# Changes to a minibinder against Bitis acidic phospholipase A2 CM-II

Target, acidic phospholipase A2 CM-II from Bitis: DLTQFGNMINKMGQSVFDYIYYGCYCGWGGQGKPRDATDRCCFVHDCCYGKMGTYDTKWTSYKYEFQDGDIICGDKDPQKKELCECDRVAAICFANSRNTYNSKYFGYSSSKCTETEQC

Starting minibinder: MKKLSELTDEEFEEKRREVFKKAKEFFEEMQKELVEAGFDEDDVLKVTIEDFEVALIELDKLFDELYELMEILKSQ

Computed backbone of the complex, before any changes:
């Protein structure tokens, strides 16, 4: 669920609050072209959720662990495992993209998000 | 301080970013204070994420209304 995802972000060394409303794709909704590497992490994450169709990706809880700086998606349910992997990839992506994170994209107005990119 | 009608789009956006940054700082501090007060860390995280999203949605609406008012005032 989204709280578990937020916890992954924190455990990877980032503040979850930095990613709740960032660029065109981090947060609620999504449209336009991703602004930077961090926003592209969110774009890919949104696409990953979209592949799961009508599955309740935001509120379904899964089993996972943190071991030696890595996230282990060990849920036995294949759909919960897939959901966990979507979140894991994004949390790692945020950490890997931190060097180009720019606060000018925090709270970025959706009116500037045009020319929607397809998954 | 400038009146709303005297702001450029860039100045308006800068002021908006400052308020959003302050909102983020407030929720970061609130999360820390609640955990220090002894509330469960995972429970605090859940509530603060949810409340922060709500606050940001409301701030977004507020600034959209302010921008629209600015445009109206400039057109008079």
């Amino acid at each position: 669920d989204l709280t578990q995802f937020g916890n992954m972000i924190n455990k990877m060394g980032q503040s979850v609050f930095d990613y709740i409303y960032y660029g065109c794709y981090c947060g609620w909704g999504g449209q336009g072209k991703p602004r930077d590497a961090t926003d592209r992490c969110c774009f890919v994450h949104d696409c990953c959720y979209g592949k799961m169709g009508t599955y309740d990706t935001k509120w379904t809880s899964y089993k996972y662990e943190f071991q030696d700086g890595d996230i282990i998606c060990g849920d036995k349910d294949p759909q919960k495992k897939e959901l966990c992997e979507c979140d894991r990839v994004a949390a790692i992506c945020f950490a890997n993209s931190r060097n180009t994170y720019n606060s000018k994209y925090f709270g970025y107005s959706s009116s500037k998000c045009t020319e929607t990119e397809q998954c | 301080m400038k009146k709303l009608s005297e702001l450029t789009d860039e100045e308006f956006e800068e002021k908006r970013r400052e308020v959003f940054k302050k909102a983020k700082e407030f929720f970061e501090e609130m999360q820390k204070e609640l955990v220090e007060a002894g509330f469960d860390e995972d429970d605090v995280l859940k509530v603060t994420i949810e409340d922060f999203e709500v606050a940001l949605i409301e701030l977004d609406k507020l600034f959209d209304e302010l921008y629209e008012l600015m445009e109206i005032l400039k057109s008079q």

All structures and binding effects described here were predicted by computation, not measured in the laboratory.

## 1. R17V + I49V + E50R + F52A

Predicted affinity for this mutant stayed about level with the starting sequence. Binder Ala52 still touched target Phe17 but no longer reached Ile20 or Phe106. New contacts, including a salt bridge from binder Glu13 to target Lys112, may have compensated. The parent sequence was retained.

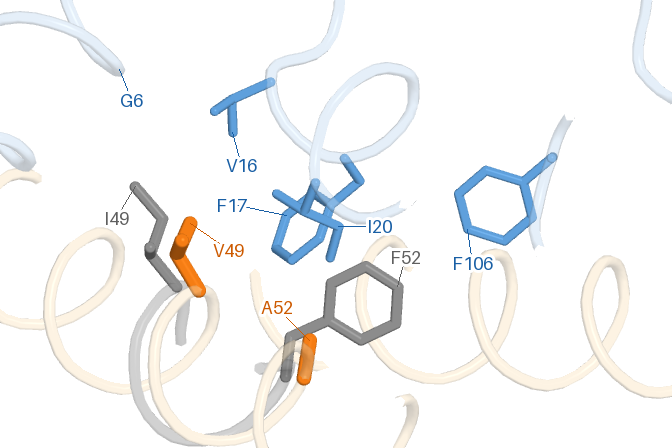
I49V and F52A near target Val16, Phe17, Ile20 and Phe106, with old side chains gray, new ones orange and target residues blue. Here and below, any dashes link polar atoms that lie close in one sampled model; some don't hold up in repeat predictions, and the text doesn't count them.

## 2. K24R + Q31K + D60E

Modelled binding strength seemed far lower than for the parent sequence, and no reliable complex emerged. Originally, binder Lys24 formed a salt bridge with target Asp18, binder Gln31 lay against target Phe17, and binder Asp60 hydrogen-bonded to target Tyr21. Preserving the charges at 24 and 60 did not suffice.

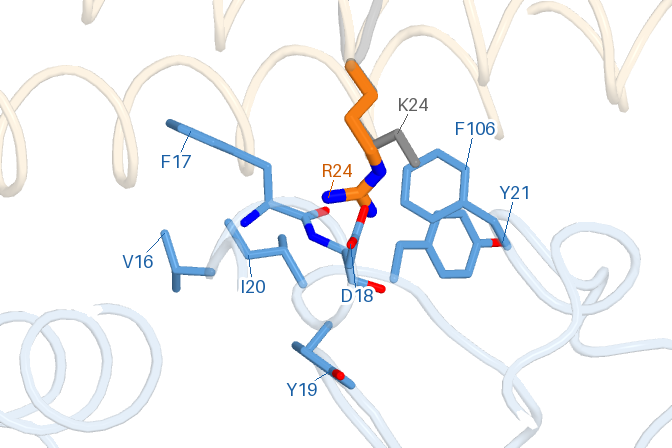
K24R, overlaid on the parent pose, near target Phe17, Asp18 and Phe106.

## 3. E28L + I49V + E53D + I57R

These changes were a predicted setback. Binder Leu28 removed a like-charge pairing with target Asp18 but sacrificed the hydrogen bond to target Ser15. Binder Val49 traded target Val16 for Phe17, and binder Lys46 and Thr48 lost contacts, suggesting a looser fit along the second helix.

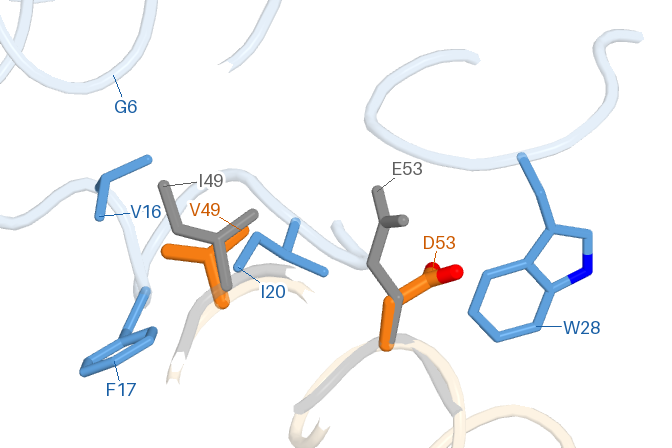
I49V and E53D near target Val16, Phe17, Ile20 and Trp28.

## 4. K21T + Q31Y + I49L + F52Y

This mutant was predicted to bind more strongly and became the parent sequence. Binder Leu49 added target Phe17 to its contacts with Val16 and Ile20. Binder Tyr52 gave up target Phe106 but hydrogen-bonded to the Phe17 backbone, while binder Tyr31 rested against Phe17. Better enclosure of that aromatic residue plausibly helped, although no change was tested alone.

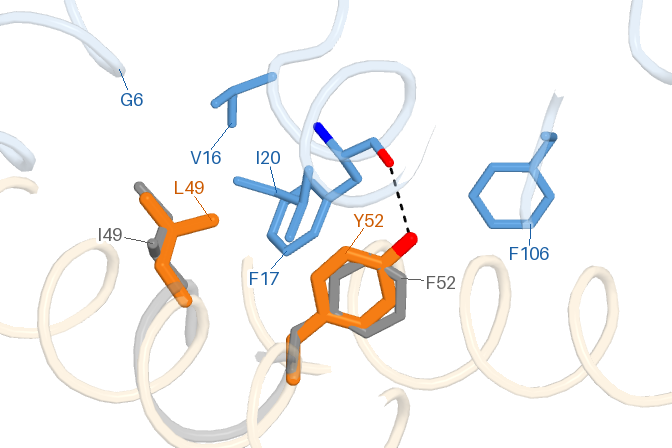
I49L and F52Y near target Val16, Phe17, Ile20 and Phe106.

## 5. E13F + F27Y + E68P

The binder's computed hold became much looser, with no dependable pose. Binder Phe27 had contacted target Phe17, where an added hydroxyl might fit poorly. Binder position 68 had no stable target contact, but proline lacks a backbone amide hydrogen and could have disrupted the second helix.

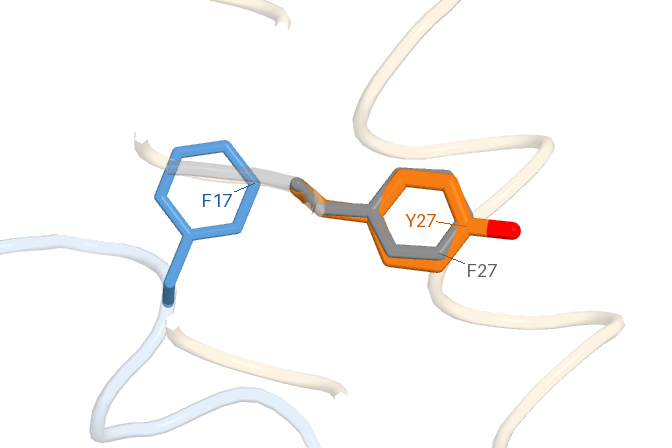
F27Y, overlaid on the parent pose, beside target Phe17.

## 6. E13R + K24G + E53Y + D60E

Predicted affinity fell sharply relative to the parent sequence. Binder Gly24 lost the salt bridge to target Asp18 and only grazed Phe17 and Phe106. Binder Arg13 also placed a positive charge beside target Lys112. Both probably hurt, whereas binder Glu60 preserved the hydrogen bond to target Tyr21.

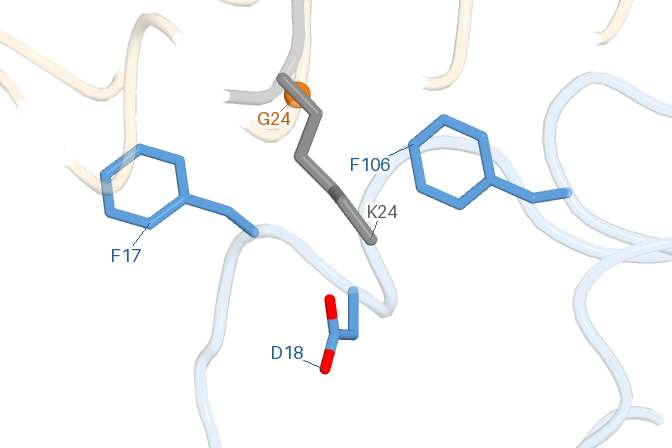
K24G near target Phe17, Asp18 and Phe106.

## 7. R16H + R17I + F20Y + D42S

Binding appeared far weaker in the model than for the parent sequence. Binder His16 lost arginine's hydrogen bond to the target Gly107 backbone, and binder Ser42 lost aspartate's bond to target Asn7; both replacements may have been too short. Binder Tyr20 kept its contacts with target Tyr21, Phe106 and Gly107.

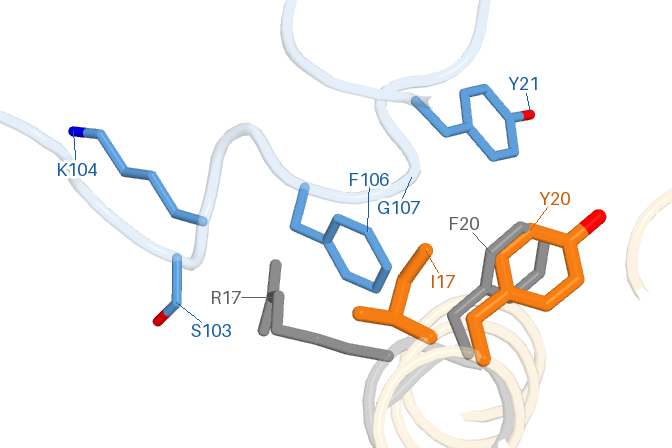
F20Y and R17I near target Tyr21, Lys104, Phe106 and Gly107.

## 8. F20Q + T21L + Y52R + D60T

The prediction was a major setback, without a credible bound arrangement. Binder Phe20 had covered target Tyr21 and Phe106, and binder Tyr52 had covered target Phe17 and Ile20. Replacing both rings with flexible polar side chains probably suited this hydrophobic surface poorly.

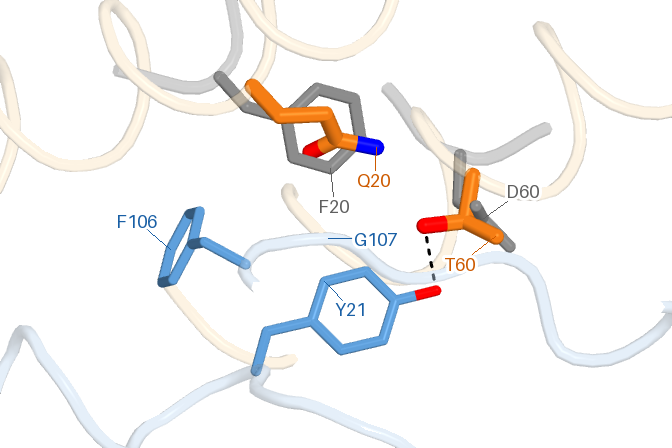
F20Q and D60T near target Tyr21, Phe106 and Gly107.

## 9. Y31F + D42K + L49F

This mutant was expected to bind much less strongly than the parent sequence. Binder Phe49 reached target Leu2 and kept Ile20 but left Val16 and Phe17, perhaps being too bulky for leucine's site. Binder Lys42 lost the hydrogen bond to target Asn7, while binder Phe31 remained against target Phe17.

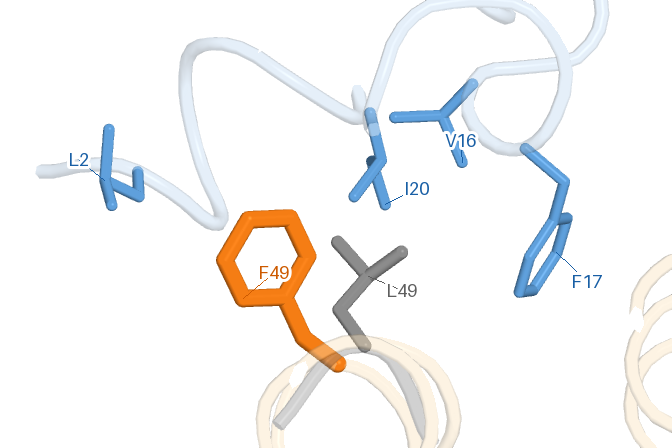
L49F near target Leu2, Val16, Phe17 and Ile20.

## 10. E13F + D42E + E53I

The predicted hold tightened, and this mutant became the parent sequence. Binder Glu13 had only brushed target Lys112, whereas Phe13 lay against Lys112 and Ser109. This added packing may have outweighed the loss of contacts from binder position 42 to target Asn7 and from position 53 to target Trp28. E13F alone was therefore unlikely to explain mutant 5.

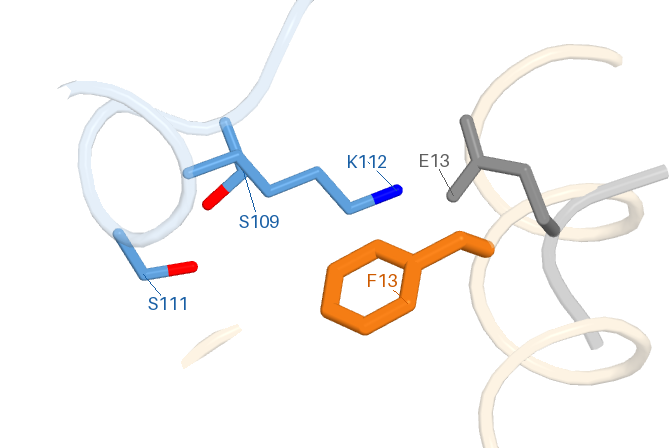
E13F near target Ser109, Ser111 and Lys112.

## 11. F13N + F20Y + F27Q + Y31I

Computed affinity dropped steeply, and the binder could not be placed reliably. Three aromatic rings were removed: one facing target Ser109 and Lys112, and two facing target Phe17. The smaller replacements probably covered these surfaces less well.

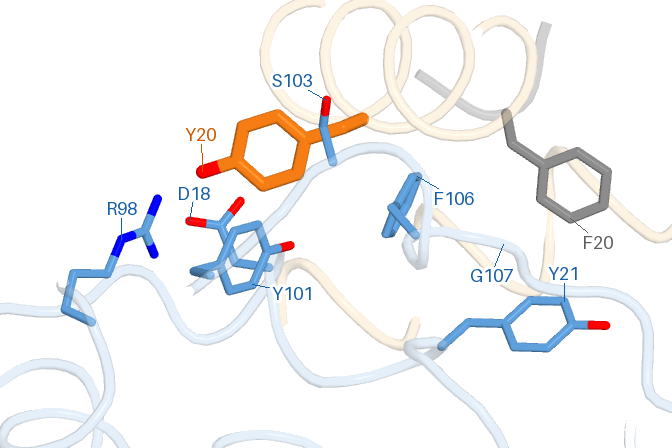
F20Y, overlaid on the parent pose, near target Tyr21, Phe106 and Gly107.

## 12. F13D + R17D + F27R + E28Q

Predicted binding strength was far below that of the parent sequence, again with an uncertain pose. Charged residues replaced binder Phe13 and Phe27, which had contacted target Lys112 and Phe17, respectively. The cost of burying charge may have overwhelmed any benefit from neutralizing binder Glu28 near target Asp18.

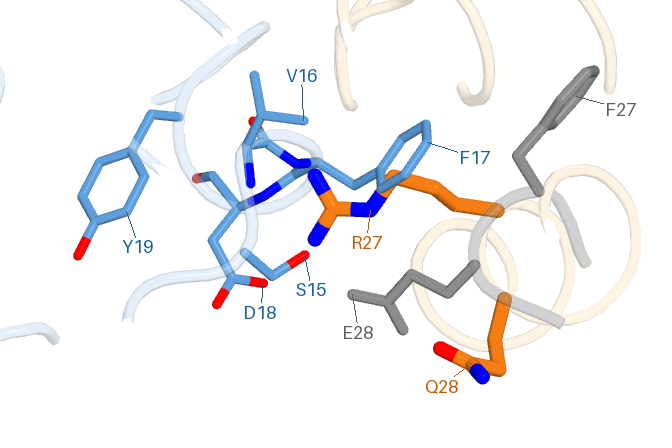
E28Q and F27R, overlaid on the parent pose, near target Ser15, Phe17 and Asp18.

## 13. Y31W + K46M + L56V

These changes amounted to a large predicted setback. The shorter binder Val56 kept target Tyr21 and Trp28 but lost Ile20, and binder Phe20 lost target Phe106. Binder Trp31 and Met46 retained their predecessors' partners, so the contacts only partly explained the decline.

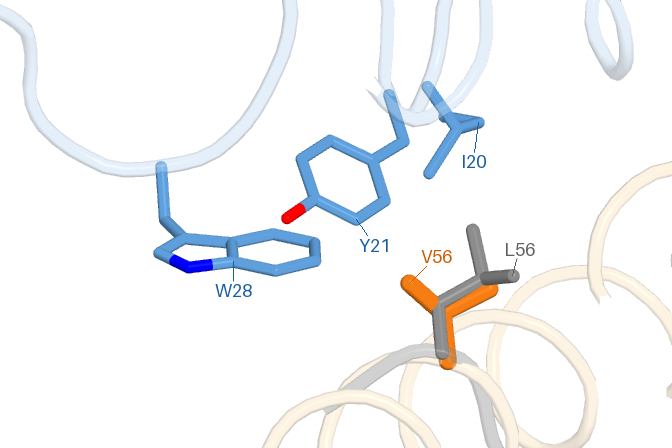
L56V near target Ile20, Tyr21 and Trp28.

## 14. F13H + K24E + Y31L + I57R

In the model, this mutant bound far less strongly than the parent sequence. Binder Glu24 hydrogen-bonded to the target Asp18 backbone but turned a salt bridge into a pairing of negative charges, a likely penalty. Binder His13 also lost contact with target Ser109.

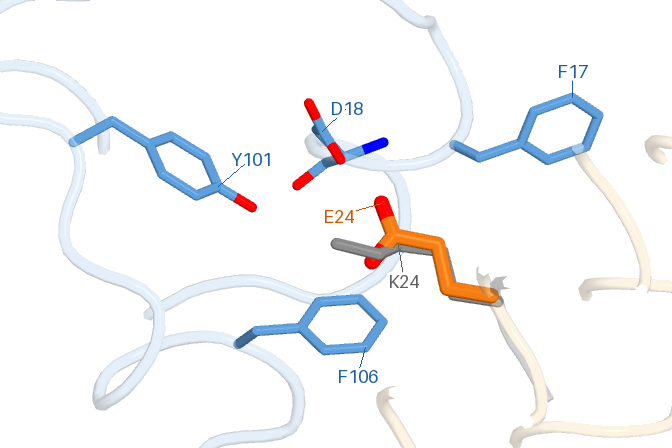
K24E near target Phe17, Asp18 and Phe106.

## 15. F13L + R17E + K24N + E42Q

The modelled hold loosened. Binder Asn24 hydrogen-bonded to target Asp18 and the Phe17 backbone, and binder Gln42 to target Asn7. These neutral bonds apparently could not offset the lost salt bridge and the reduced packing of binder Leu13 and Glu17 on target Lys112 and Lys104, respectively.

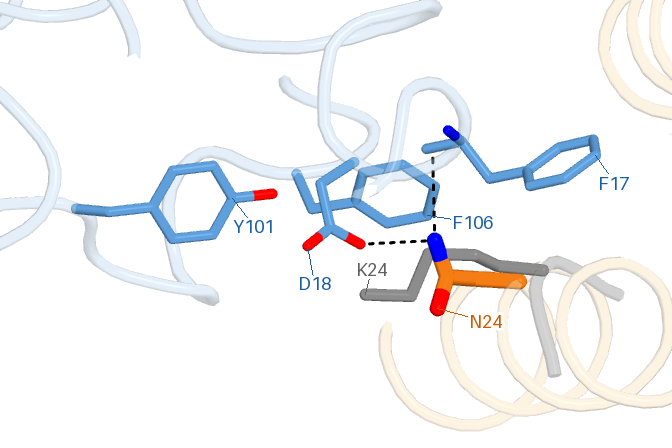
K24N near target Phe17, Asp18 and Phe106.

## 16. F26Y + E29S + V44A + I57D

Predicted affinity rose, making this mutant the parent sequence. Binder Ile57 had simply lain against target Trp28; Asp57 also hydrogen-bonded to Trp28 and Tyr21, whose indole NH and hydroxyl can donate to a carboxylate. The other changed residues made no lasting target contact but may have acted indirectly, since binder Glu42 gained a hydrogen bond to target Tyr64.

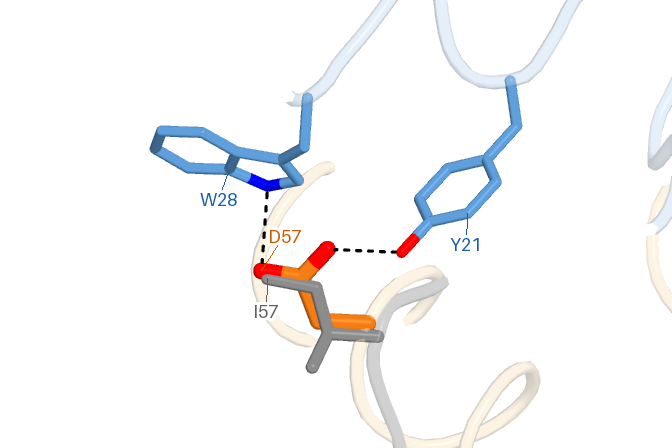
I57D near target Tyr21 and Trp28.

## 17. F13Y + L45Y + D57Y

Binding strength seemed lower in the prediction, so the parent sequence was kept. Binder Tyr57 still touched target Trp28 but lost both hydrogen bonds, a plausible cause. Binder Tyr45 gained target Asn10 and Val16 while leaving Thr3, and binder Tyr13 kept the same partners.

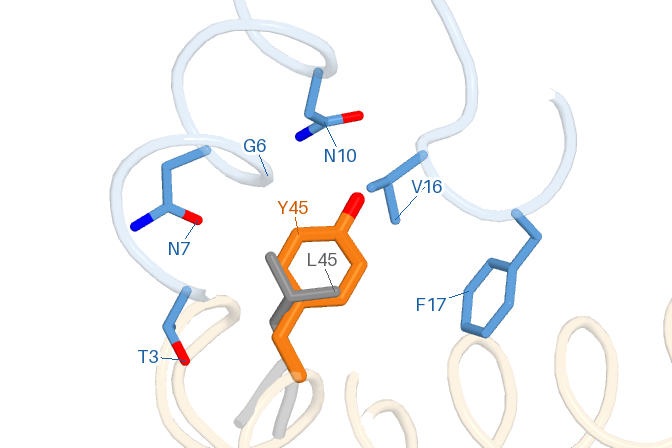
L45Y near target Thr3, Gly6, Asn7, Asn10, Val16 and Phe17.

## Final design and target preferences

Mutant 16 was the best overall, combining the changes from mutants 4, 10 and 16. It was predicted to bind far more strongly than the starting design, with a confidently modelled interface.

Final sequence: MKKLSELTDEEFFEKRREVFTKAKEYFESMYKELVEAGFDEEDALKVTLEDYIVALDELDKLFDELYELMEILKSQ

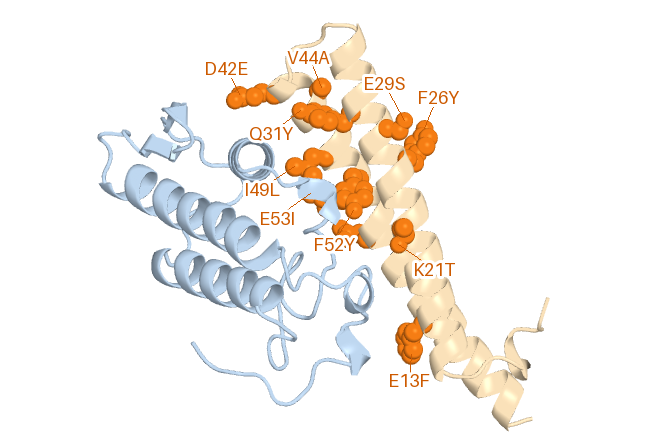
The whole final complex, with the target pale blue, the binder pale orange and side chains differing from the start as orange spheres.

Because changes were always combined, single-position preferences remain inferences. The predictions favored aromatic residues around target Phe17, namely binder Phe27, Tyr31 and Tyr52, although one mutant tolerated alanine at 52. Binder Phe20 suited target Tyr21 and Phe106, and binder Phe13 suited target Ser109 and Lys112. Leucines at binder positions 45, 49 and 56 covered the surface around target Asn7, Val16 and Ile20.

The favored polar anchors were binder Lys24 at target Asp18, binder Arg16 at the target Gly107 backbone, and binder Asp57 at target Tyr21 and Trp28. Binder Glu28 and Glu42 added hydrogen bonds to target Ser15 and to target Asn7 and Tyr64, respectively.

The predictions argued against replacing binder Lys24, even with arginine, and against polar substitutes for binder Phe20 or Phe27. They also disfavored mutants that exchanged binder Tyr31, enlarged Leu49, shortened Leu56 or placed proline in the second helix.